The target was YdiL, an uncharacterized protein from Escherichia coli. Its site comprised a helix, the loop and strand that follow it, and neighboring surfaces from later in the chain.

Target sequence: MNAYELQALRHIFAMTIDECATWIAQTGDSESWRQWENGKCAIPDRVVEQLLAMRQQRKKHLHAIIEKINNRIGNNTMRFFPDLTAFQRVYPDGNFIDWKIYQSVAAELYAHDLERLC

Starting antibody Fv: VH: EVQLVQSGAEVKKPGASVKVSCKASGYNITDYATHWVRQAPGQGLEWIGGIFPKKDQIKYRQKFQGRVTMTADTSTSTVYMELSSLRSEDTAVYYCARELPPDYSTQWNSGFDVWGQGTLVTVSS VL: DVQVTQSPSSLSASVGDRVTITCRSSQSPPNRLLRLEVSWYLHKPGKAPQLLIYETTNRASGVPDRFSGSGSGTDFTLTISSLQPEDFATYYCMQENRAPFTFGQGTKVEIK

Here is the predicted structure of the unmutated complex.
């Protein structure tokens, strides 16, 4: 994973550098994250592993919804949650990372005209 | 004002076909999935299949695959279900039902909000 | 195919009783971020089924607030808080997450 791929994943998940430092790196050190995205420092293996796990979870969720769309009949809409509290009312065990994965999947499905958002 | 009105009862012999009509009023049938559900005497509800003209989607329950055909005629606002090679087990009341599309406050699953009055199909020798 | 199983198959109750009907799915969601949902119907002989609850918890238009739905995962419940004379009927749950769409076997609510 290079600096561009790191930045791309952050944009895909719609996360700020501060949020990534808190929830992915779990250090709260936003300056280190900036240096990884600028290519000035190597990305720690643990951070790469976490991001690849998030990307894989996103892929699994996306494929599950596409399979549902292909195996049912009718209109397709998907909830879009404006904040973590709204997400947790529907998914009580969901954390901040789960919410961001969900939101990025919903956004992609809308962008591909596969879901409307509600 | 939203209504589904079905064709009248039919008596058929084994091996024949039946075509049931479902005329919609108060909405555009291209914008909604229409489903067919039957109830045999003493039995529960059984989904047969559905048609959604806007997305060119048609799905049938596998046990009916090959002998059911669903079509929509937008000019007459009518959905049809044709069932061929009839057997005595096909004796049932056949319903058409509209799937309510999700609004911006709900999720994917909407349920069947408007039903036709039912059409009794009797298959007897 | 996803099967849904209702319990009980029948019950006897009086006007004013609280009635609880359950619906269980044969399959879990493939992903913790994908929910199974059910709808609930009331059916009387000689009449069309009537939608009561959609998306597990939402009352359909014109349905009295004595009807409520709950559940998550694979287990879903319809509750009638105070049974009325018009509520003696057969009740069905249905899943439409995946074709073929499937109904429960039905729960007949009879007058005691």

Antibody residues are marked VH or VL and numbered sequentially along each chain; unmarked residues belong to the target. All structures were predicted, and every outcome was computed from them rather than measured.

In the starting model, both antibody chains gathered around the target loop from Arg72 to Asn75, while CDR-L1 reached across to His61, Phe87 and Tyr91. Each design was compared with the parent sequence, the best one at that point.

## Design 1: VH Q57L and VL R32F

VH Gln57 lay against Ile73 and hydrogen-bonded to the Gly74 backbone, while VL Arg32 formed a salt bridge with Asp98. With both made hydrophobic, the design ranked lower. It could not be placed reliably on the target, so the cause remained uncertain, although neither new side chain could supply the original polar bond.

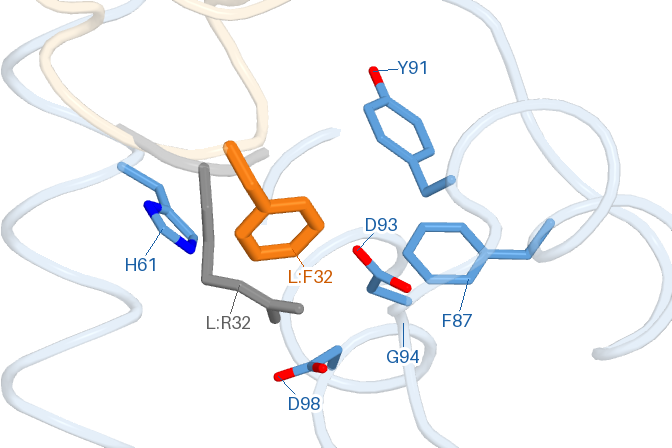
VL R32F near His61, Phe87, Tyr91 and Asp98, with the old side chain gray, the new one orange and target residues blue. These views use one predicted model apiece and draw its polar contacts as dashes; the description keeps to bonds found in a majority of the models.

## Design 2: VH D31S and K55T

These mutations shortened VH Asp31, which grazed Asn75, and VH Lys55, which skirted Gly74 and Asn76. Predicted affinity decreased. The VH Ser31 backbone bonded to Asn75, but VH Thr55 found no lasting partner, VH Phe52 left Ile73, and VH Gln107 left Thr77 and Arg79. These indirect losses may have outweighed the gains.

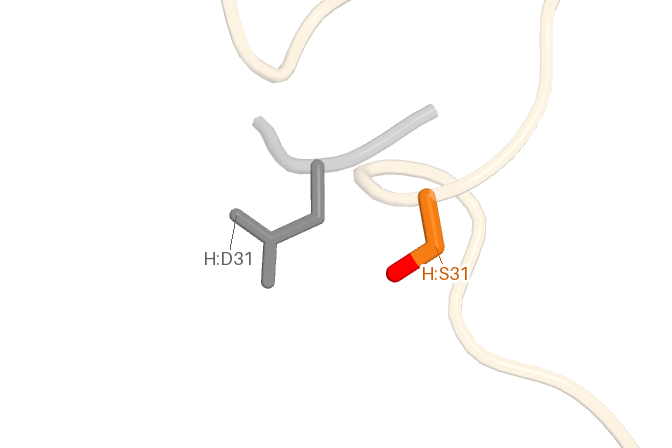
VH D31S, with no target residue close enough to be drawn.

## Design 3: VH Q107D

VH Gln107, in CDR-H3, rested against Arg79 and bonded to Thr77 through its backbone. Aspartate left the ranking essentially unchanged. It hydrogen-bonded to Tyr91, and nearby CDR-H3 residues gained bonds, while VL Leu33 lost its own to Tyr91. One polar network had apparently replaced another of similar value.

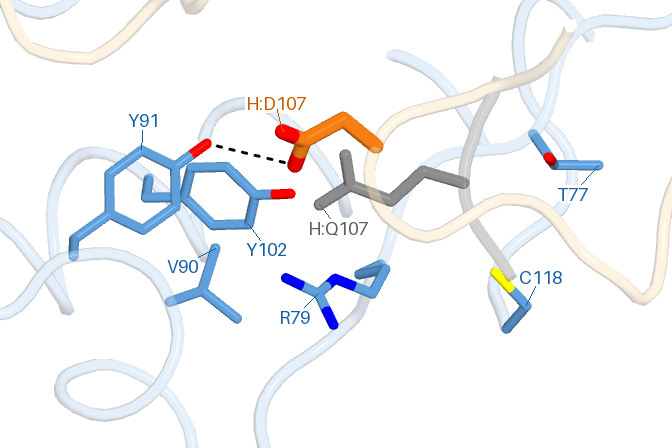
VH Q107D among Thr77, Arg79, Val90 and Tyr91.

## Design 4: VH Y104M and VL R35G

VH Tyr104 contacted Cys118, and VL Arg35 lay on Tyr91 while bonding to the Val90 backbone. Replacing both made little difference to predicted affinity. The methionine only brushed Arg79, and the glycine Lys68. New hydrogen bonds from VH Lys55 to Gly74 and Asn76 may have compensated.

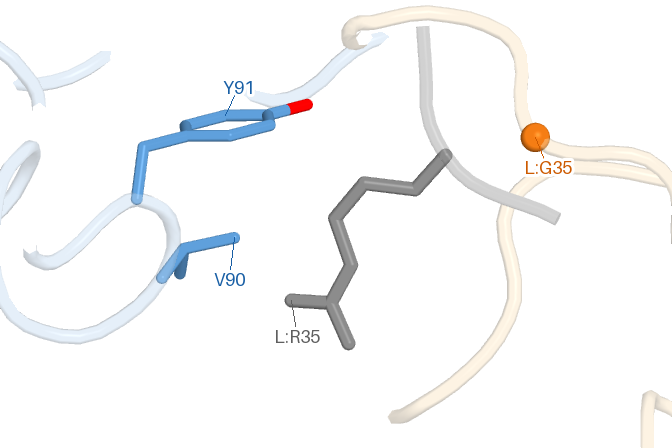
VL R35G beside Val90 and Tyr91.

## Design 5: VH G50Y

Tyrosine replaced VH Gly50, a CDR-H2 residue in marginal contact with Ile73. The modelled interface deteriorated sharply, and no dependable binding arrangement emerged. A plausible explanation was that the large ring had no room where the antibody received the target loop.

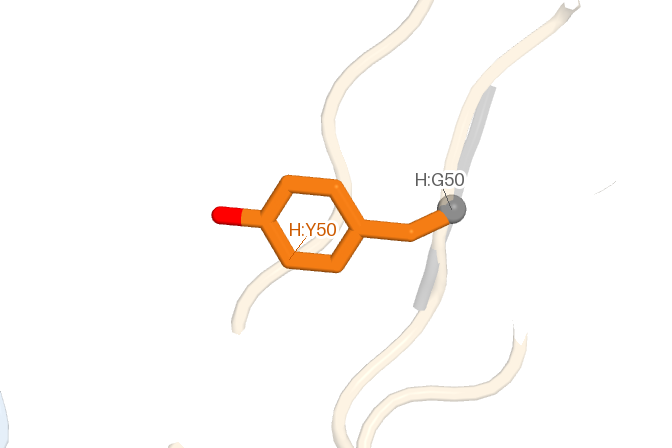
VH G50Y, with the old binder laid onto the new pose and no target residue close enough to be drawn.

## Design 6: VH N109D

This mutation put a negative charge at VH Asn109, which scarcely reached Lys68. The design ranked level with the parent sequence. The aspartate formed salt bridges with Lys68 and Arg72, but packing was lost elsewhere, including that of VH Trp108 on Lys68. Those losses, and the cost of stripping water from charges, may have cancelled the benefit.

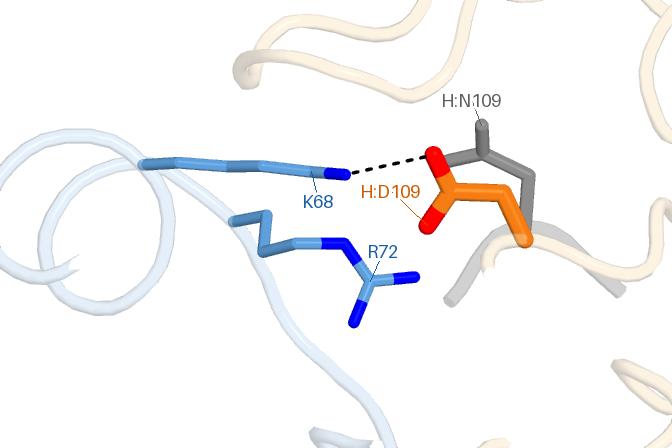
VH N109D with Lys68 and Arg72.

## Design 7: VL N31F

VL Asn31, in CDR-L1, sat against His61 on the target helix. With phenylalanine there, the modelled interaction got stronger. The ring covered both Lys60 and His61, although VL Leu33 and VL Asn97 gave up some packing. Its broad face probably suited the histidine ring and the lysine's hydrocarbon stem. The mutation became the first carried into the parent sequence.

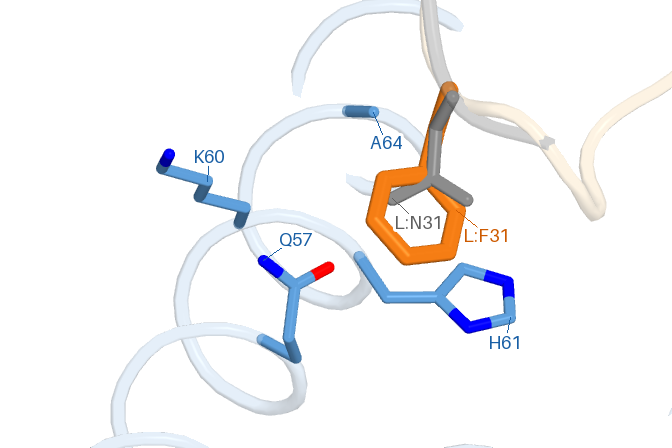
VL N31F beside target Gln57, Lys60, His61 and Ala64.

## Design 8: VH S110E and VL N97Y

VH Ser110 had no consistent target contact, and VL Asn97 now only grazed Lys68 and Arg72. Mutating them together increased predicted affinity slightly. Both new residues converged on Lys68, the glutamate forming a salt bridge and the tyrosine packing against it. This pairing plausibly suited lysine's charged tip and nonpolar stem, though neither mutation could be credited alone. Both were kept.

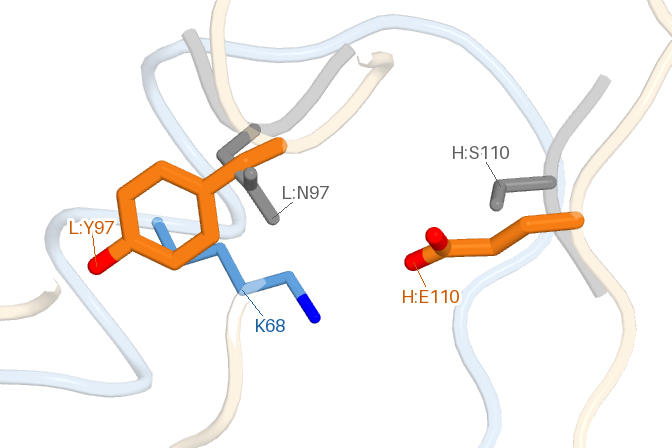
VL N97Y and VH S110E around Lys68.

## Design 9: VL A99V

VL Ala99, in CDR-L3, shared a backbone-to-backbone hydrogen bond with Asn71. The valine variant was expected to be a weaker binder. It preserved that bond and added packing on Asn71, but VH Phe52, VH Lys59 and VH Glu99 lost packing along the target loop. The branched side chain may have disturbed the loop's fit.

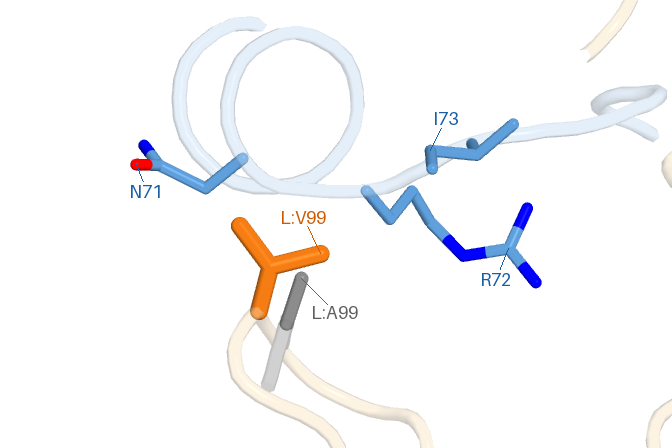
VL A99V beside Asn71, Arg72 and Ile73.

## Design 10: VH W108S

VH Trp108 had originally contacted Ile65 and Lys68, but by now only skimmed Thr77, Met78 and Cys118. The serine variant ranked slightly higher and became the parent sequence. Serine itself hardly reached Thr77, but hydrogen bonds appeared between VH Asn109 and Asn75, and between VL Leu33 and His61. Removing an underused bulky ring perhaps let the antibody loops settle.

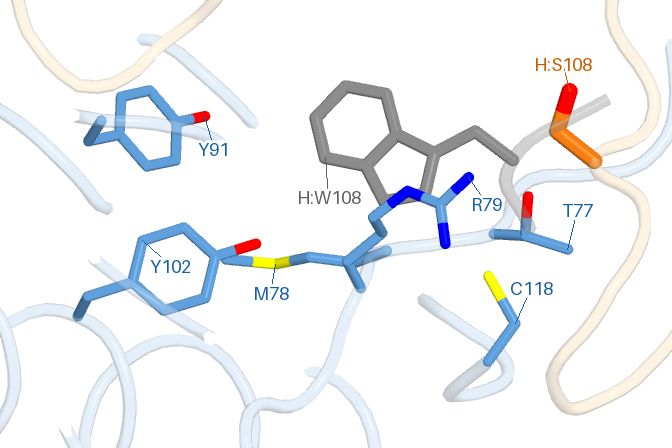
VH W108S near Thr77, Met78, Arg79 and Cys118.

## Design 11: VH E99Q and VL A99V

VH Glu99 lay against Gly74 and Asn75, bonding to the latter's backbone and side chain, while VL Ala99 held the Asn71 backbone. The double mutation weakened the modelled interaction. Glutamine bonded to the Ile73 backbone instead; valine kept the Asn71 bond and pressed against Asn71 and Arg72. Losing the Asn75 bonds may have mattered, but valine alone had already been unfavorable.

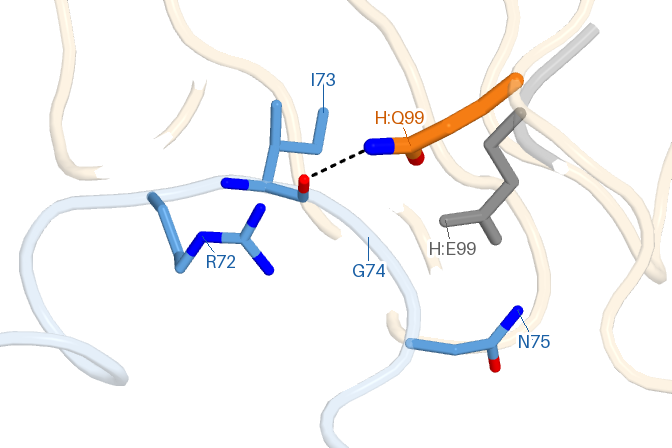
VH E99Q beside Arg72, Ile73, Gly74 and Asn75.

## Design 12: VH S108G

Glycine removed the side chain of VH Ser108, which had only a glancing contact with Thr77. Predicted affinity decreased. Direct contact remained marginal, but VH Glu99 exchanged its Asn75 hydrogen bonds for a salt bridge with Arg72. Glycine's flexibility may have unsettled CDR-H3 in a way that serine did not.

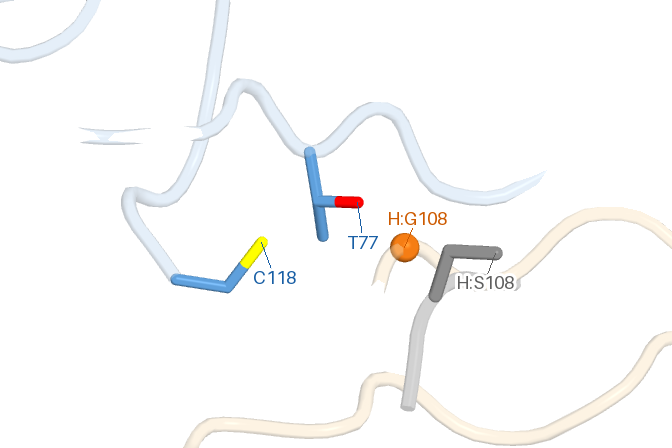
VH S108G with Thr77 and Cys118.

## Design 13: VL F31S

In the parent sequence, VL Phe31 spanned target Gln57, Lys60 and His61. On mutation to serine, the modelled interface deteriorated. A hydrogen bond to His61 replaced the packing, and VH Glu110 lost its salt bridge with Lys68. A small polar group seemed a poor substitute for the ring's surface.

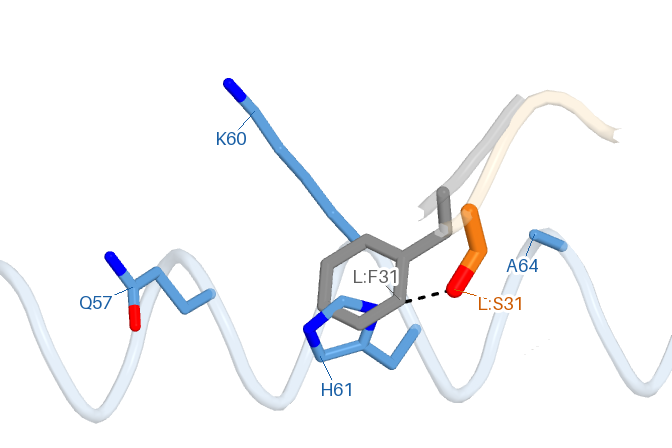
VL F31S beside target Gln57, Lys60, His61 and Ala64.

## Design 14: VH K59T

VH Lys59, in CDR-H2, ran alongside Arg72 and Ile73. Predicted affinity held steady with threonine. The shorter residue only just reached Ile73, while VH Gln57 gained a bond to the Arg72 backbone. The lysine's packing was presumably either minor or compensated.

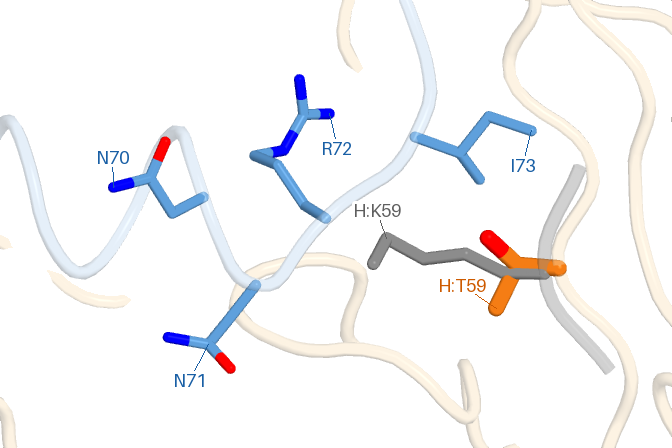
VH K59T near Asn70, Asn71, Arg72 and Ile73.

## Design 15: VH I58M and Y104D

VH Ile58 lightly touched Ile73, whereas VH Tyr104 now packed against Arg116 and hydrogen-bonded to it. With both replaced, the design ranked lower. Methionine made no persistent contact, and aspartate merely brushed Cys118 instead of pairing with Arg116. Loss of the tyrosine's contacts was a possible cause, though the mutations were not tested separately.

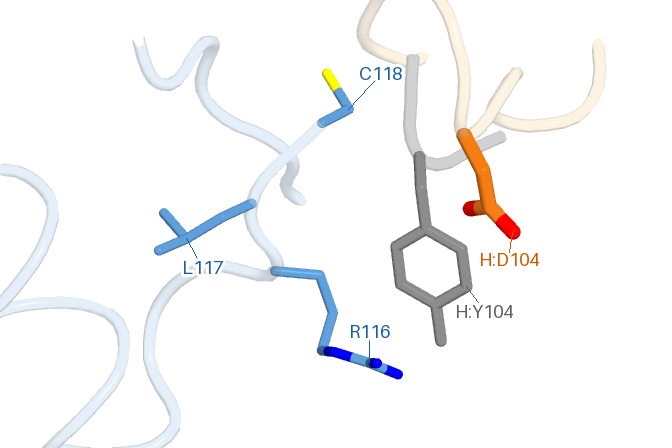
VH Y104D beside Arg116, Leu117 and Cys118.

## Design 16: VH E110I

Isoleucine replaced VH Glu110, the salt-bridge partner of Lys68. The modelled interaction got weaker. The new side chain leaned on Arg72, while packing on Asn75 and Arg116 was lost elsewhere. An acid appeared to suit this positively charged neighborhood better than a branched hydrocarbon.

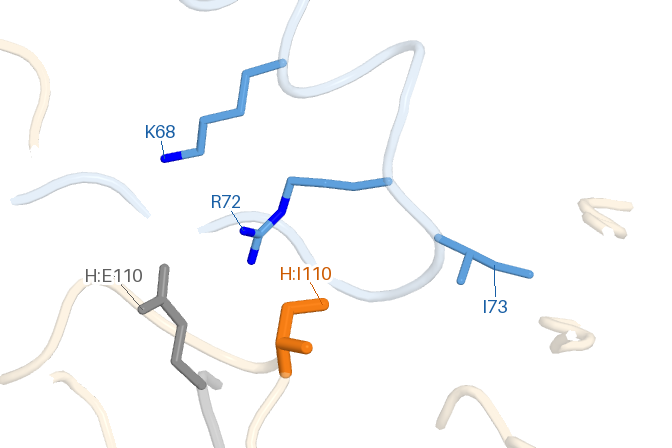
VH E110I with Lys68, Arg72 and Ile73.

## Design 17: VL F31H

Histidine offered a smaller, more polar ring where VL Phe31 covered target Gln57, Lys60 and His61. The design was expected to bind about as well as the parent sequence, which was retained. Histidine packed only on His61, and the VH Glu110 salt bridge disappeared, while VH Gln107 gained contacts with Arg79. Ring shape or this compensation may have helped, since asparagine had also touched His61 yet ranked below phenylalanine.

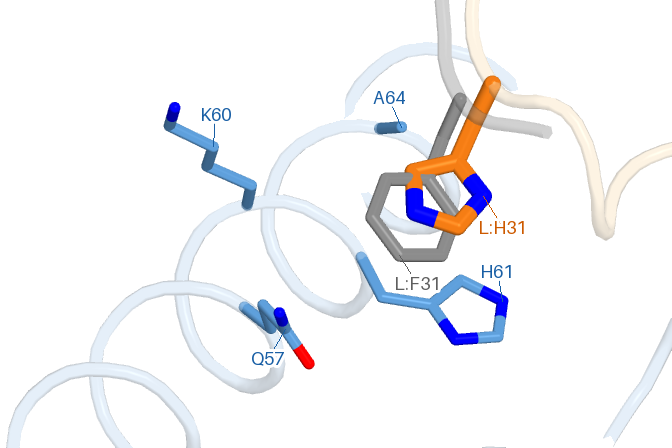
VL F31H beside target Gln57, Lys60, His61 and Ala64.

## The resulting interface

The best overall was design 10, carrying VL N31F, VL N97Y, VH W108S and VH S110E. It ranked far higher than the start, and its interface was predicted with moderate confidence.

Final sequence: VH: EVQLVQSGAEVKKPGASVKVSCKASGYNITDYATHWVRQAPGQGLEWIGGIFPKKDQIKYRQKFQGRVTMTADTSTSTVYMELSSLRSEDTAVYYCARELPPDYSTQSNEGFDVWGQGTLVTVSS VL: DVQVTQSPSSLSASVGDRVTITCRSSQSPPFRLLRLEVSWYLHKPGKAPQLLIYETTNRASGVPDRFSGSGSGTDFTLTISSLQPEDFATYYCMQEYRAPFTFGQGTKVEIK

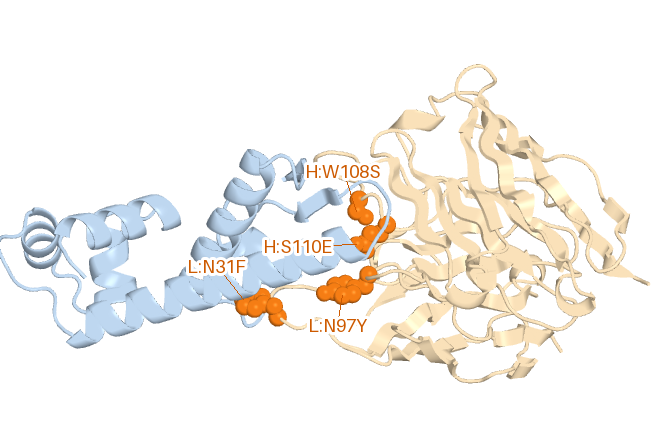
The whole final complex, with the target pale blue, the binder pale orange and side chains that differ from the start as orange spheres.

The predictions favored an aromatic ring at VL 31 against the helix around His61, the clearest gain from a single mutation. Smaller gains came from glutamate at VH 110 together with tyrosine at VL 97 around Lys68, and from serine at VH 108, which outranked both tryptophan and glycine.

The favored model held the target loop with aromatic VH Phe52 and VL Phe101 on Ile73, polar VH Glu99 and VH Asn109 on Asn75, and acidic VL Glu96 on Arg72. On the flanks, VL Leu33 met Phe87 and Tyr91, VL Arg32 paired with Asp98, and VH Tyr104 engaged Arg116, although the individual worth of most of these contacts was untested.

The predictions disfavored added bulk at VH Gly50 and VL Ala99, serine at VL 31, isoleucine at VH 110, and making VH Gln57 and VL Arg32 hydrophobic together. They did not reliably reward an extra hydrogen bond or salt bridge, which often came at the expense of contacts elsewhere.